User: The target is a winged helix-turn-helix transcriptional regulator from Bacillales.

Target sequence: MQNKNDFQTDIVLNVMRASNLLSRIGGKITASVGVHSIQQWMLLNRIANHEGLAIKDLRQDTLVTKQNISSMVERLRQAGYVFTYEDFSDRRITRVKLTEQGHQILTDLTPLTYSTNDQIFEVFSSEELLYFASLVERLVSHLGQNIERKE

Starting minibinder: SAVEESLAKLAASGGDPARSFRALQRLRALLVRLNGGDEEKADRQVRYSAEFVLAARRAGPDARALLERMLRVLYPDDEEAFRAVRDINFEILR

Backbone model:
């Protein structure tokens, strides 16, 4: 094994390559049901898990920047997957919920996502995959905290 | 079993149970072969196919097109596997 710096560089490059490949796969999945990007799919899932969340609070996903959030919500609204409304107590706050069609599209995508994930991760044992998930989660959390501190 | 569980879900939403049962058995046999004998993986894929058919049924007149697009995601390059899996899923959908 080469020195630690060579190994770290290899990890960085391979994570970036994996991200690109996963984005291509995700694009095919979402296109099959008419969702235009993995980012739109992730936003739908976040809204589904946080019904009525203010649009300003949606950016806590590292794949969705705040400068893109309003335009992504508008695209989902125009597609019929979400609706927006003013907060009852503060009309300056816009909140978002899934429409019935939005819930249905997530339900329709779930088995395809699971089936594709089986293909993506079949090279790992269950034990390896659990460990990999832990390592990736720790890295993402660490990097996200550093970015938030600089903002 | 995966076939019996899948049949129960599919029968609740429509279709012909006898046709679906026979098609699911054929699908499982095909998937076992495609996965090199891995029965556990084949069983998971049978359950996924049942969900694809349920999703397709909700699409109304676009059901066959949606089902075909979903299956193409899983078999992008293997035309023989794609067609074999697709045709059995169409039998279940009908």
């Amino acid at each position: 094994m080469q020195n630690k710096n060579d190994f770290q560089t290899d990890i960085v490059l391979n994570v970036m390559r994996a991200s690109n490949l996963l984005s291509r796969i995700g694009g095919k999945i979402t296109a099959s049901v008419g969702v235009h990007s993995i980012q739109q799919w992730m936003l739908l899932n976040r809204i589904a898990n946080h019904e009525g969340l203010a649009i300003k609070d949606l950016r806590q996903d590292t794949l969705v920047t705040k400068q893109n959030i309003s335009s992504m919500v508008e695209r989902l609204r125009q597609a019929g997957y979400v609706f927006t409304y003013e907060d009852f107590s503060d009309r300056r706050i816009t909140r978002v919920k899934l429409t019935e069609q939005g819930h249905q599209i997530l339900t329709d995508l779930t088995p395809l996502t699971y089936s594709t994930n089986d293909q993506i991760f079949e090279v790992f044992s269950s034990e390896e995959l659990l460990y990999f998930a832990s390592l990736v989660e720790r890295l993402v959390s660490h990097l996200g905290q550093n970015i938030e501190r600089k903002e | 079993s995966a076939v019996e569980e899948s049949l129960a879900k599919l029968a609740a939403s429509g279709g012909d149970p006898a046709r679906s049962f026979r098609a699911l058995q054929r699908l499982r046999a095909l998937l076992v072969r495609l996965n090199g004998g891995d029965e556990e993986k084949a069983d998971r894929q049978v359950r996924y196919s049942a969900e694809f058919v349920l999703a397709a049924r909700r699409a109304g007149p676009d059901a066959r097109a949606l089902l075909e697009r979903m299956l193409r995601v899983l078999y992008p390059d293997d035309e023989e596997a794609f067609r074999a899996v697709r045709d059995i899923n169409f039998e279940i959908l009908r």

All structures and binding changes here are computational predictions, not observations.

Does the binder mutant Glu51Tyr, Phe52Gln, Ala55Lys have a weaker or stronger grip? Originally, Glu51 touches target Pro111, Phe52 touches Pro111 and Leu112, and Ala55 touches Asp108.

Advisor: Its predicted grip is far weaker, so the starting design remains the parent, the one that further mutations build on. No reliable bound arrangement emerges. A polar glutamine may suit the nonpolar Pro111 and Leu112 poorly, or the larger tyrosine and lysine may crowd the interface.

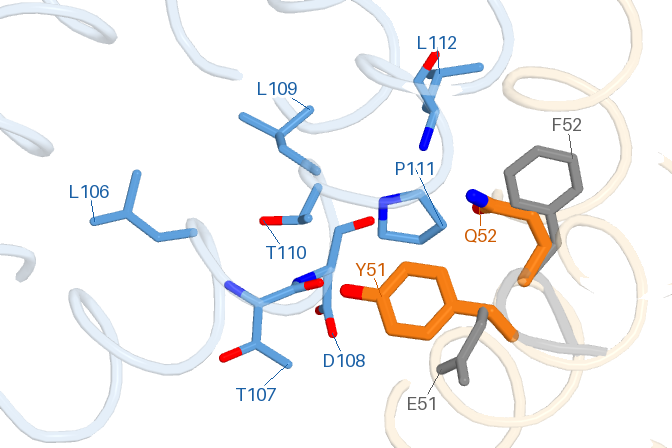
Phe52Gln and Glu51Tyr overlaid on the parent's pose near target Asp108, Pro111 and Leu112, with old side chains gray, new ones orange and target residues blue. The close-ups each come from a single predicted structure, whose polar contacts are dashed; some don't hold up in repeat predictions, and the text doesn't count them.

User: How does binding shift, if at all, with Arg58Ile, Arg69Tyr and Leu74Ile? Arg58 forms a salt bridge with target Asp108, and Arg69 hydrogen-bonds to the backbone of target Ser32. Leu74 rests against target Leu112 and Ser115, its backbone hydrogen-bonding to Gln119.

Advisor: Predicted binding shifts sharply downward, and the parent stays. The mutant cannot be placed with confidence. Losing both arginines' polar contacts is a plausible cause, though isoleucine's different branching could also matter.

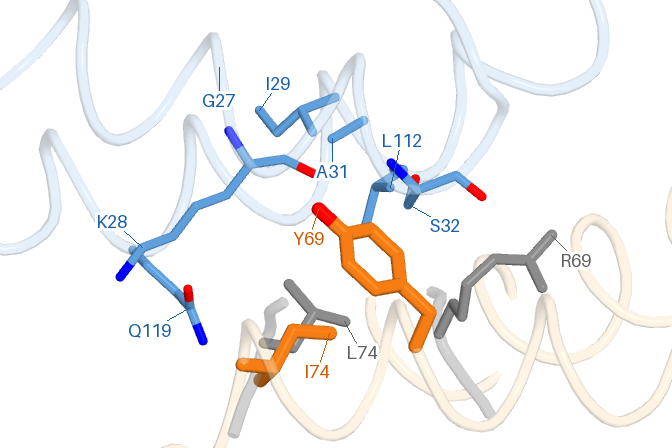
Arg69Tyr and Leu74Ile overlaid on the parent's pose near target Ser32, Leu112 and Gln119.

User: If Leu54Ala, Met70Phe and Asn89Leu were the only differences from the parent, would binding remain the same? Met70 touches target Leu112, while the others have no consistent target contact.

Advisor: No, it is predicted to decrease greatly, leaving no dependable pose, and the mutant is dropped. A rigid ring may not fit where flexible methionine does, or shortening Leu54 may loosen the binder's fold.

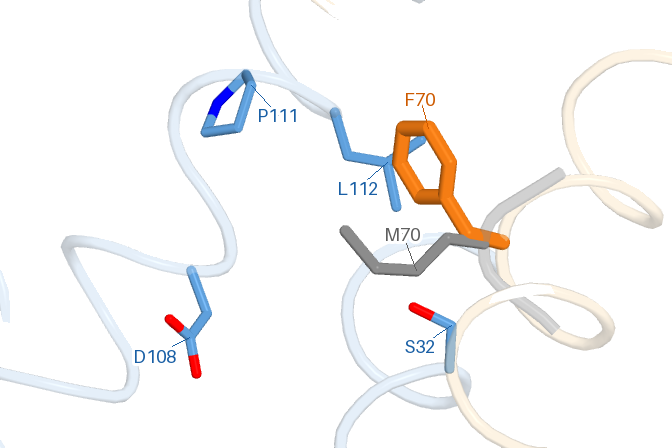
Met70Phe overlaid on the parent's pose near target Ser32, Asp108 and Leu112.

User: Any binding benefit from Ala59Arg? Ala59 sits on binder helix 3 without a steady target partner.

Advisor: Yes, a predicted benefit, and this mutant becomes the parent. Arg59 forms a salt bridge with target Asp108, which already pairs with binder Arg58. The long, positive side chain probably helps by reaching a carboxylate that alanine cannot.

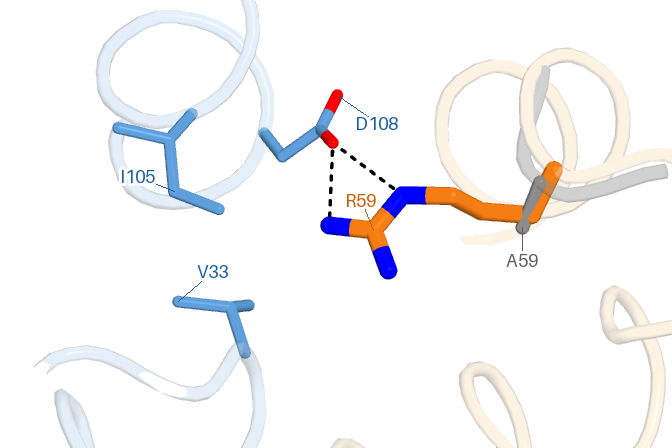
Ala59Arg beside target Val33, Ile105 and Asp108.

User: Tyr48Thr, Phe52Val and Leu66Thr: gain, loss, or wash? Tyr48 lies against target Tyr114, Ser115 and Asp118, hydrogen-bonding to the last. Phe52 covers target Pro111 and Leu112, and Leu66 grazes Ser32 and Val33.

Advisor: A predicted loss, so the parent stands. Val52 keeps both partners, but Thr48 only brushes target Pro111 and Ser115, and Thr66 only Ser32. Binder Arg44 loses its salt bridge to target Asp118, binder Leu74 leaves Ser115, and binder Val73 trades Leu112 for Ile29. Removing the tyrosine may unsettle this patch, although its effect is not isolated.

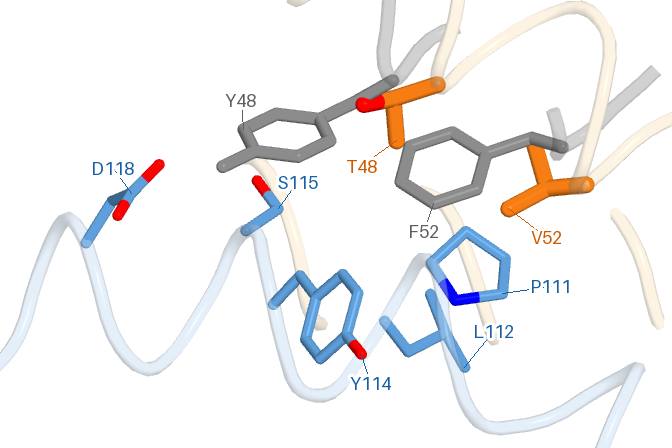
Tyr48Thr and Phe52Val near target Pro111, Leu112, Tyr114, Ser115 and Asp118.

User: Do Tyr48Ile, Arg69Gln and Leu74Asn weaken or strengthen the grip? On the target, Tyr48 meets Tyr114, Ser115 and Asp118, Arg69 meets Ser32, and Leu74 meets Leu112, Ser115 and Gln119.

Advisor: They greatly weaken the modelled grip and are discarded. No trustworthy pose shows the new contacts. Isoleucine cannot supply tyrosine's side-chain hydrogen bond, and asparagine is a polar neighbour for target Leu112, so several losses may add up.

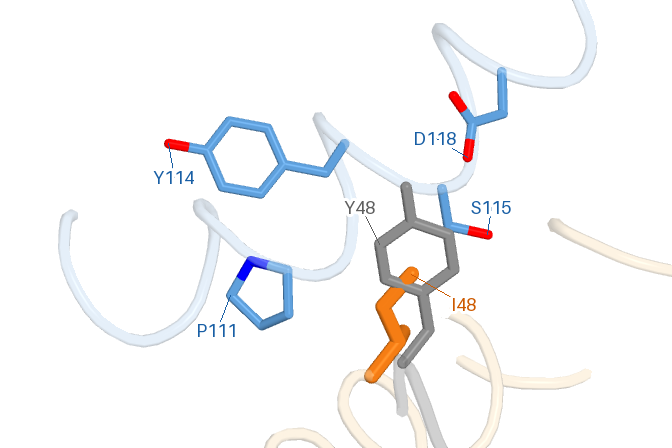
Tyr48Ile with target Tyr114, Ser115 and Asp118.

User: How does binding shift with Met70Ser alone? Met70 reaches from binder helix 4 to target Leu112.

Advisor: It shifts downward in the prediction, and the parent keeps methionine. The mutant's placement is uncertain, but small, polar serine probably cannot cover the target's leucine as a long nonpolar side chain does.

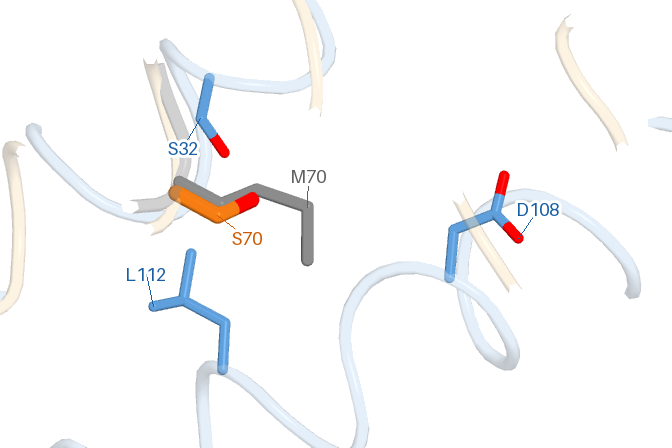
Met70Ser near target Ser32, Asp108 and Leu112.

User: If Ala11Val were the only change, would binding remain the same? Ala11, on binder helix 1, has no regular contact with the target.

Advisor: Yes, it is expected to remain about the same, and the parent is unchanged. Valine makes no steady contact either, so its extra bulk probably lies too far from the interface to matter.

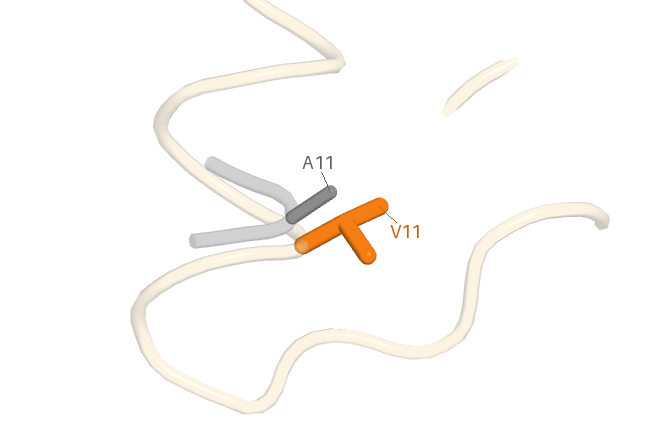
Ala11Val, with no target residue close enough to draw.

User: Any benefit from Pro17Arg and Leu31Phe on binder helix 2, with Ala63Gly on helix 4? None of the original residues consistently touches the target.

Advisor: Yes, predicted binding improves, and all three enter the parent. The new residues also lack steady target contacts, although binder Val73 now touches target Ile29. The helices may settle differently against each other, but the contacts do not establish a cause or single out a mutation.

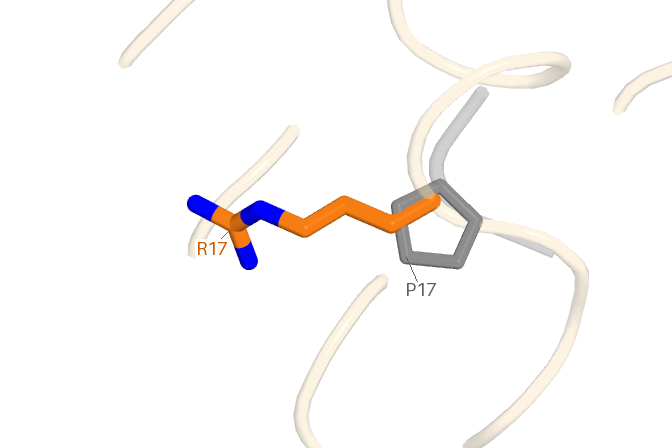
Pro17Arg, with no target residue within drawing range.

User: Gln25Arg with Phe52Ile: gain, loss, or wash? Gln25 has no stable target partner, and Phe52 sits against target Pro111 and Leu112.

Advisor: A computed wash, so the parent stays. Ile52 keeps Pro111 but loses Leu112, Arg25 finds no partner, and binder Val73 leaves target Ile29. A smaller hydrophobic side chain seems sufficient at position 52.

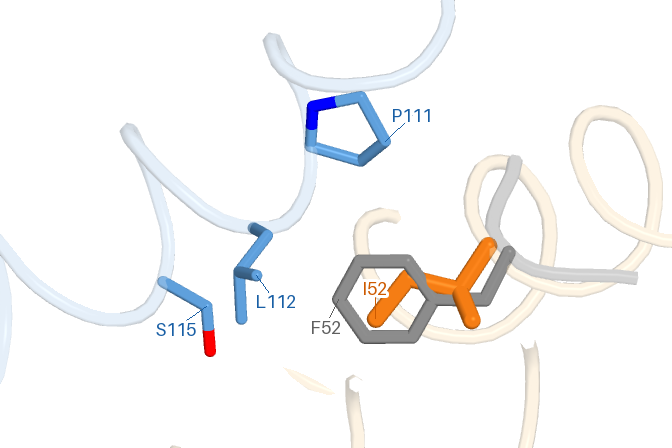
Phe52Ile beside target Pro111, Leu112 and Ser115.

User: Do Tyr48Phe and Arg58Met strengthen or weaken the grip? Tyr48 hydrogen-bonds to target Asp118 while lying against Tyr114 and Ser115. Arg58 pairs with target Asp108 and touches Gln104.

Advisor: They weaken the predicted grip severely, with no convincing bound pose, and neither is kept. Both preserve much of the original bulk while removing a polar group, tyrosine's hydroxyl or arginine's charged tip. That suggests at least one of the bonds to the target's aspartates matters greatly, without showing which.

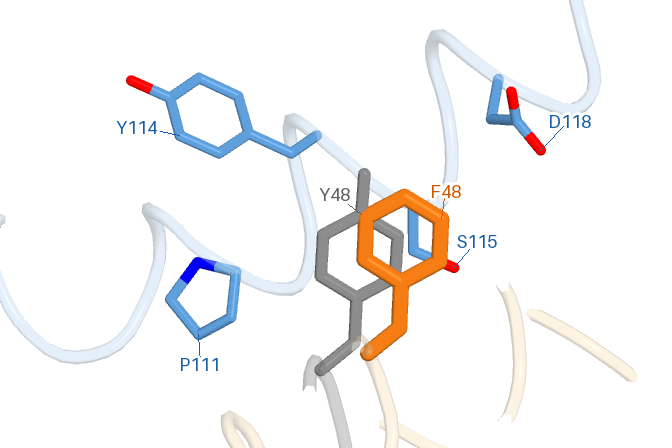
Tyr48Phe near target Tyr114, Ser115 and Asp118.

User: How does binding shift, if at all, with Glu51Asp and Asn89His? Glu51 touches target Pro111, while Asn89, on binder helix 5, has no lasting target contact.

Advisor: Predicted binding hardly shifts, and the parent is retained. Asp51 still reaches Pro111, and His89 gains no partner. The shorter acid apparently serves about as well as the longer one.

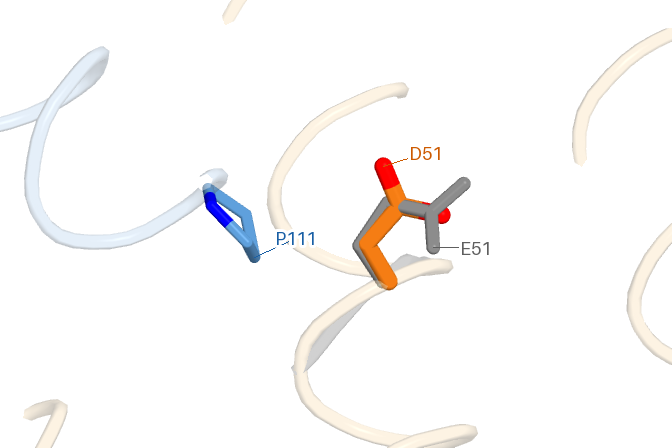
Glu51Asp next to target Pro111.

User: With Arg69Glu as the only difference, would binding remain the same? Arg69 leans on target Ser32 and hydrogen-bonds to its backbone.

Advisor: No, it is predicted to decrease, so arginine stays. Glu69 still touches Ser32, but the hydrogen bond is gone. The likely reason is that arginine can donate a hydrogen bond to a backbone carbonyl, whereas charged glutamate cannot.

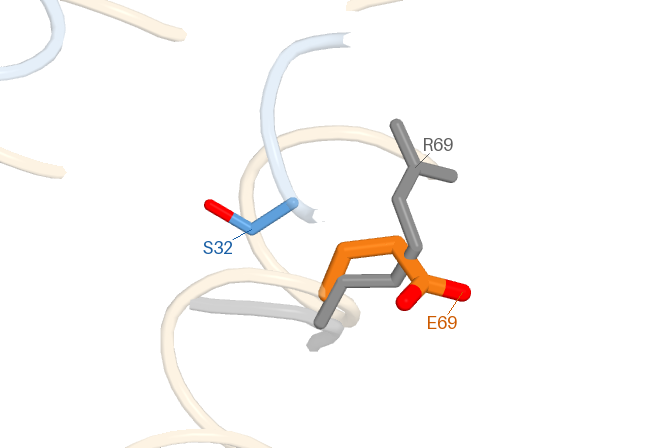
Arg69Glu next to target Ser32.

User: Any benefit from Phe52Ile by itself, replacing the ring that contacts target Pro111 and Leu112?

Advisor: No predicted benefit and no harm, so the parent is unchanged. Again Ile52 touches only Pro111, and binder Val73 loses target Ile29. Neither lost contact seems essential in this setting.

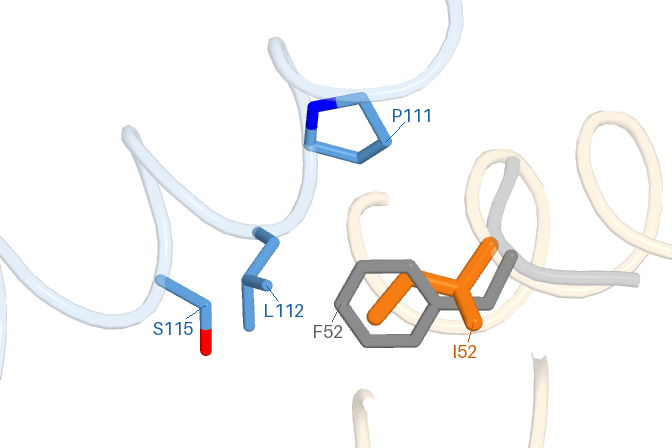
Phe52Ile with target Pro111, Leu112 and Ser115.

User: Tyr48Trp, Leu66His and Leu74Ile: gain, loss, or wash? On the target, Tyr48 engages Tyr114, Ser115 and Asp118, Leu66 skims Ser32 and Val33, and Leu74 meets Leu112, Ser115 and Gln119.

Advisor: A large predicted loss, with no reliable placement, and the parent stands. Tryptophan is bulkier than tyrosine and holds its hydrogen-bond donor elsewhere, which may spoil the fit. A more polar residue at 66 or altered branching at 74 could equally contribute.

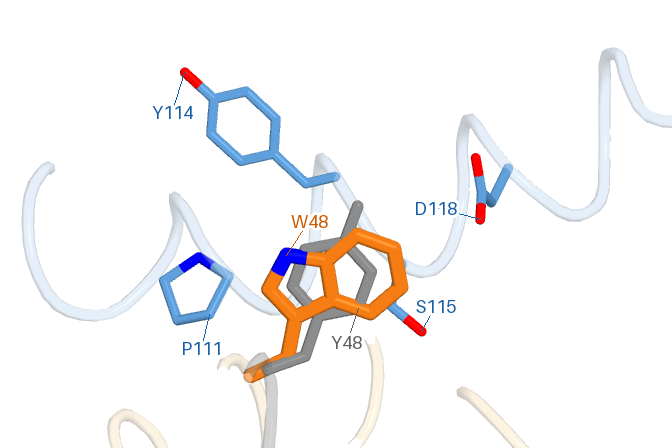
Tyr48Trp near target Tyr114, Ser115 and Asp118.

User: Does Phe52Ile with Leu67Ile weaken or strengthen the grip? Phe52 contacts target Pro111 and Leu112, while Leu67, on binder helix 4, has no steady target partner.

Advisor: The pair strengthens the predicted grip, and this mutant becomes the parent. Ile52 touches Pro111, Ile67 makes no consistent target contact, and binder Val73 leaves target Ile29. Since Phe52Ile alone is neutral in the same parent, Leu67Ile appears to make the difference, possibly only alongside Ile52. The contacts do not explain why, though packing within the binder may improve.

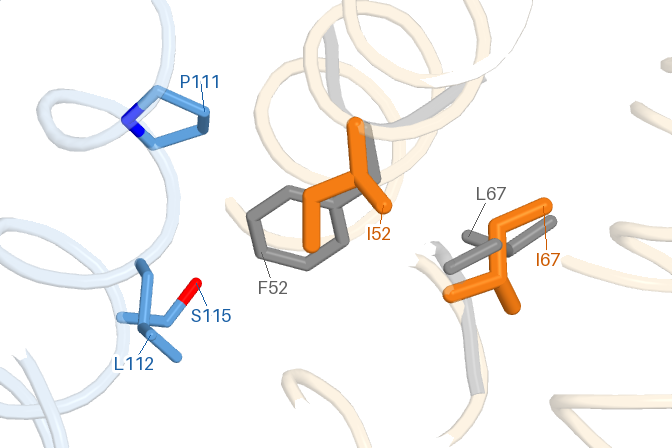
Phe52Ile and Leu67Ile, shown with target Pro111, Leu112 and Ser115.

User: How does binding shift with Arg44Lys, Arg69Thr and Leu74Met? Arg44 pairs with target Asp118, and Arg69 bonds to the backbone of target Ser32. Leu74 touches target Leu112 and Ser115, with a backbone hydrogen bond to Gln119.

Advisor: Computed binding shifts far downward, and the parent stays. Lys44 preserves the salt bridge. Thr69 touches Ser32 and Leu112 without the hydrogen bond, and Met74 retains only its backbone bond. Binder Arg59 gives up target Asp108 for Val33, binder Val73 moves from target Lys28 and Leu112 to Thr116, and binder Tyr48 adds packing against Asp118. The new contacts probably fail to replace the lost bonds and packing, but no single mutation can be blamed.

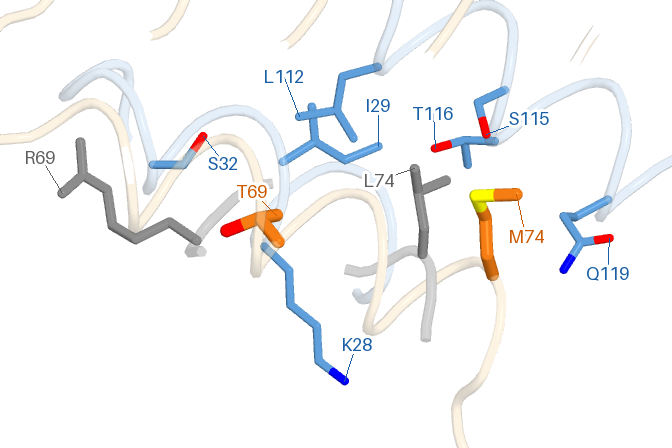
Leu74Met and Arg69Thr near target Ser32, Leu112, Ser115 and Gln119.

User: Which design comes out best overall?

Advisor: The current parent, carrying Pro17Arg, Leu31Phe, Phe52Ile, Ala59Arg, Ala63Gly and Leu67Ile. It is predicted to bind far better than the starting design, with moderate confidence in its interface.

Final sequence: SAVEESLAKLAASGGDRARSFRALQRLRALFVRLNGGDEEKADRQVRYSAEIVLAARRRGPDGRALIERMLRVLYPDDEEAFRAVRDINFEILR

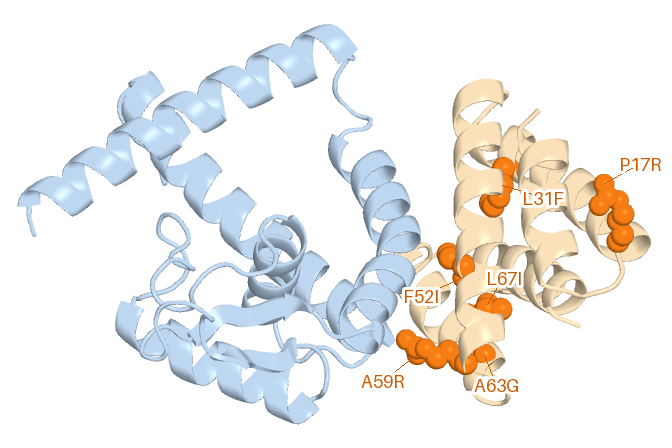
The whole final complex, with the target pale blue, the binder pale orange and side chains that differ from the start as orange spheres.

User: What does this target want from a binder?

Advisor: The predictions favor positive side chains along binder helix 3, facing the target's acids: Lys41 for Glu122, Arg44 for Asp118, and Arg58 and Arg59 for Asp108. Only Arg59's benefit is isolated. They also favor tyrosine at binder position 48, with a ring for target Tyr114 and Ser115 and a hydroxyl for Asp118, though every replacement comes with other mutations.

Against target Pro111, binder position 51 accepts glutamate or aspartate, and 52 phenylalanine or isoleucine. On helix 4, the favored arrangement has nonpolar Met70, Val73 and Leu74 around target Leu112, with Arg69 donating a hydrogen bond to the backbone of target Ser32. Positions without direct contacts, such as 67, can also improve predicted binding.

The predictions argue against a small polar residue at 70, an acid at 69, and stripping the polar groups from 48 and 58 together.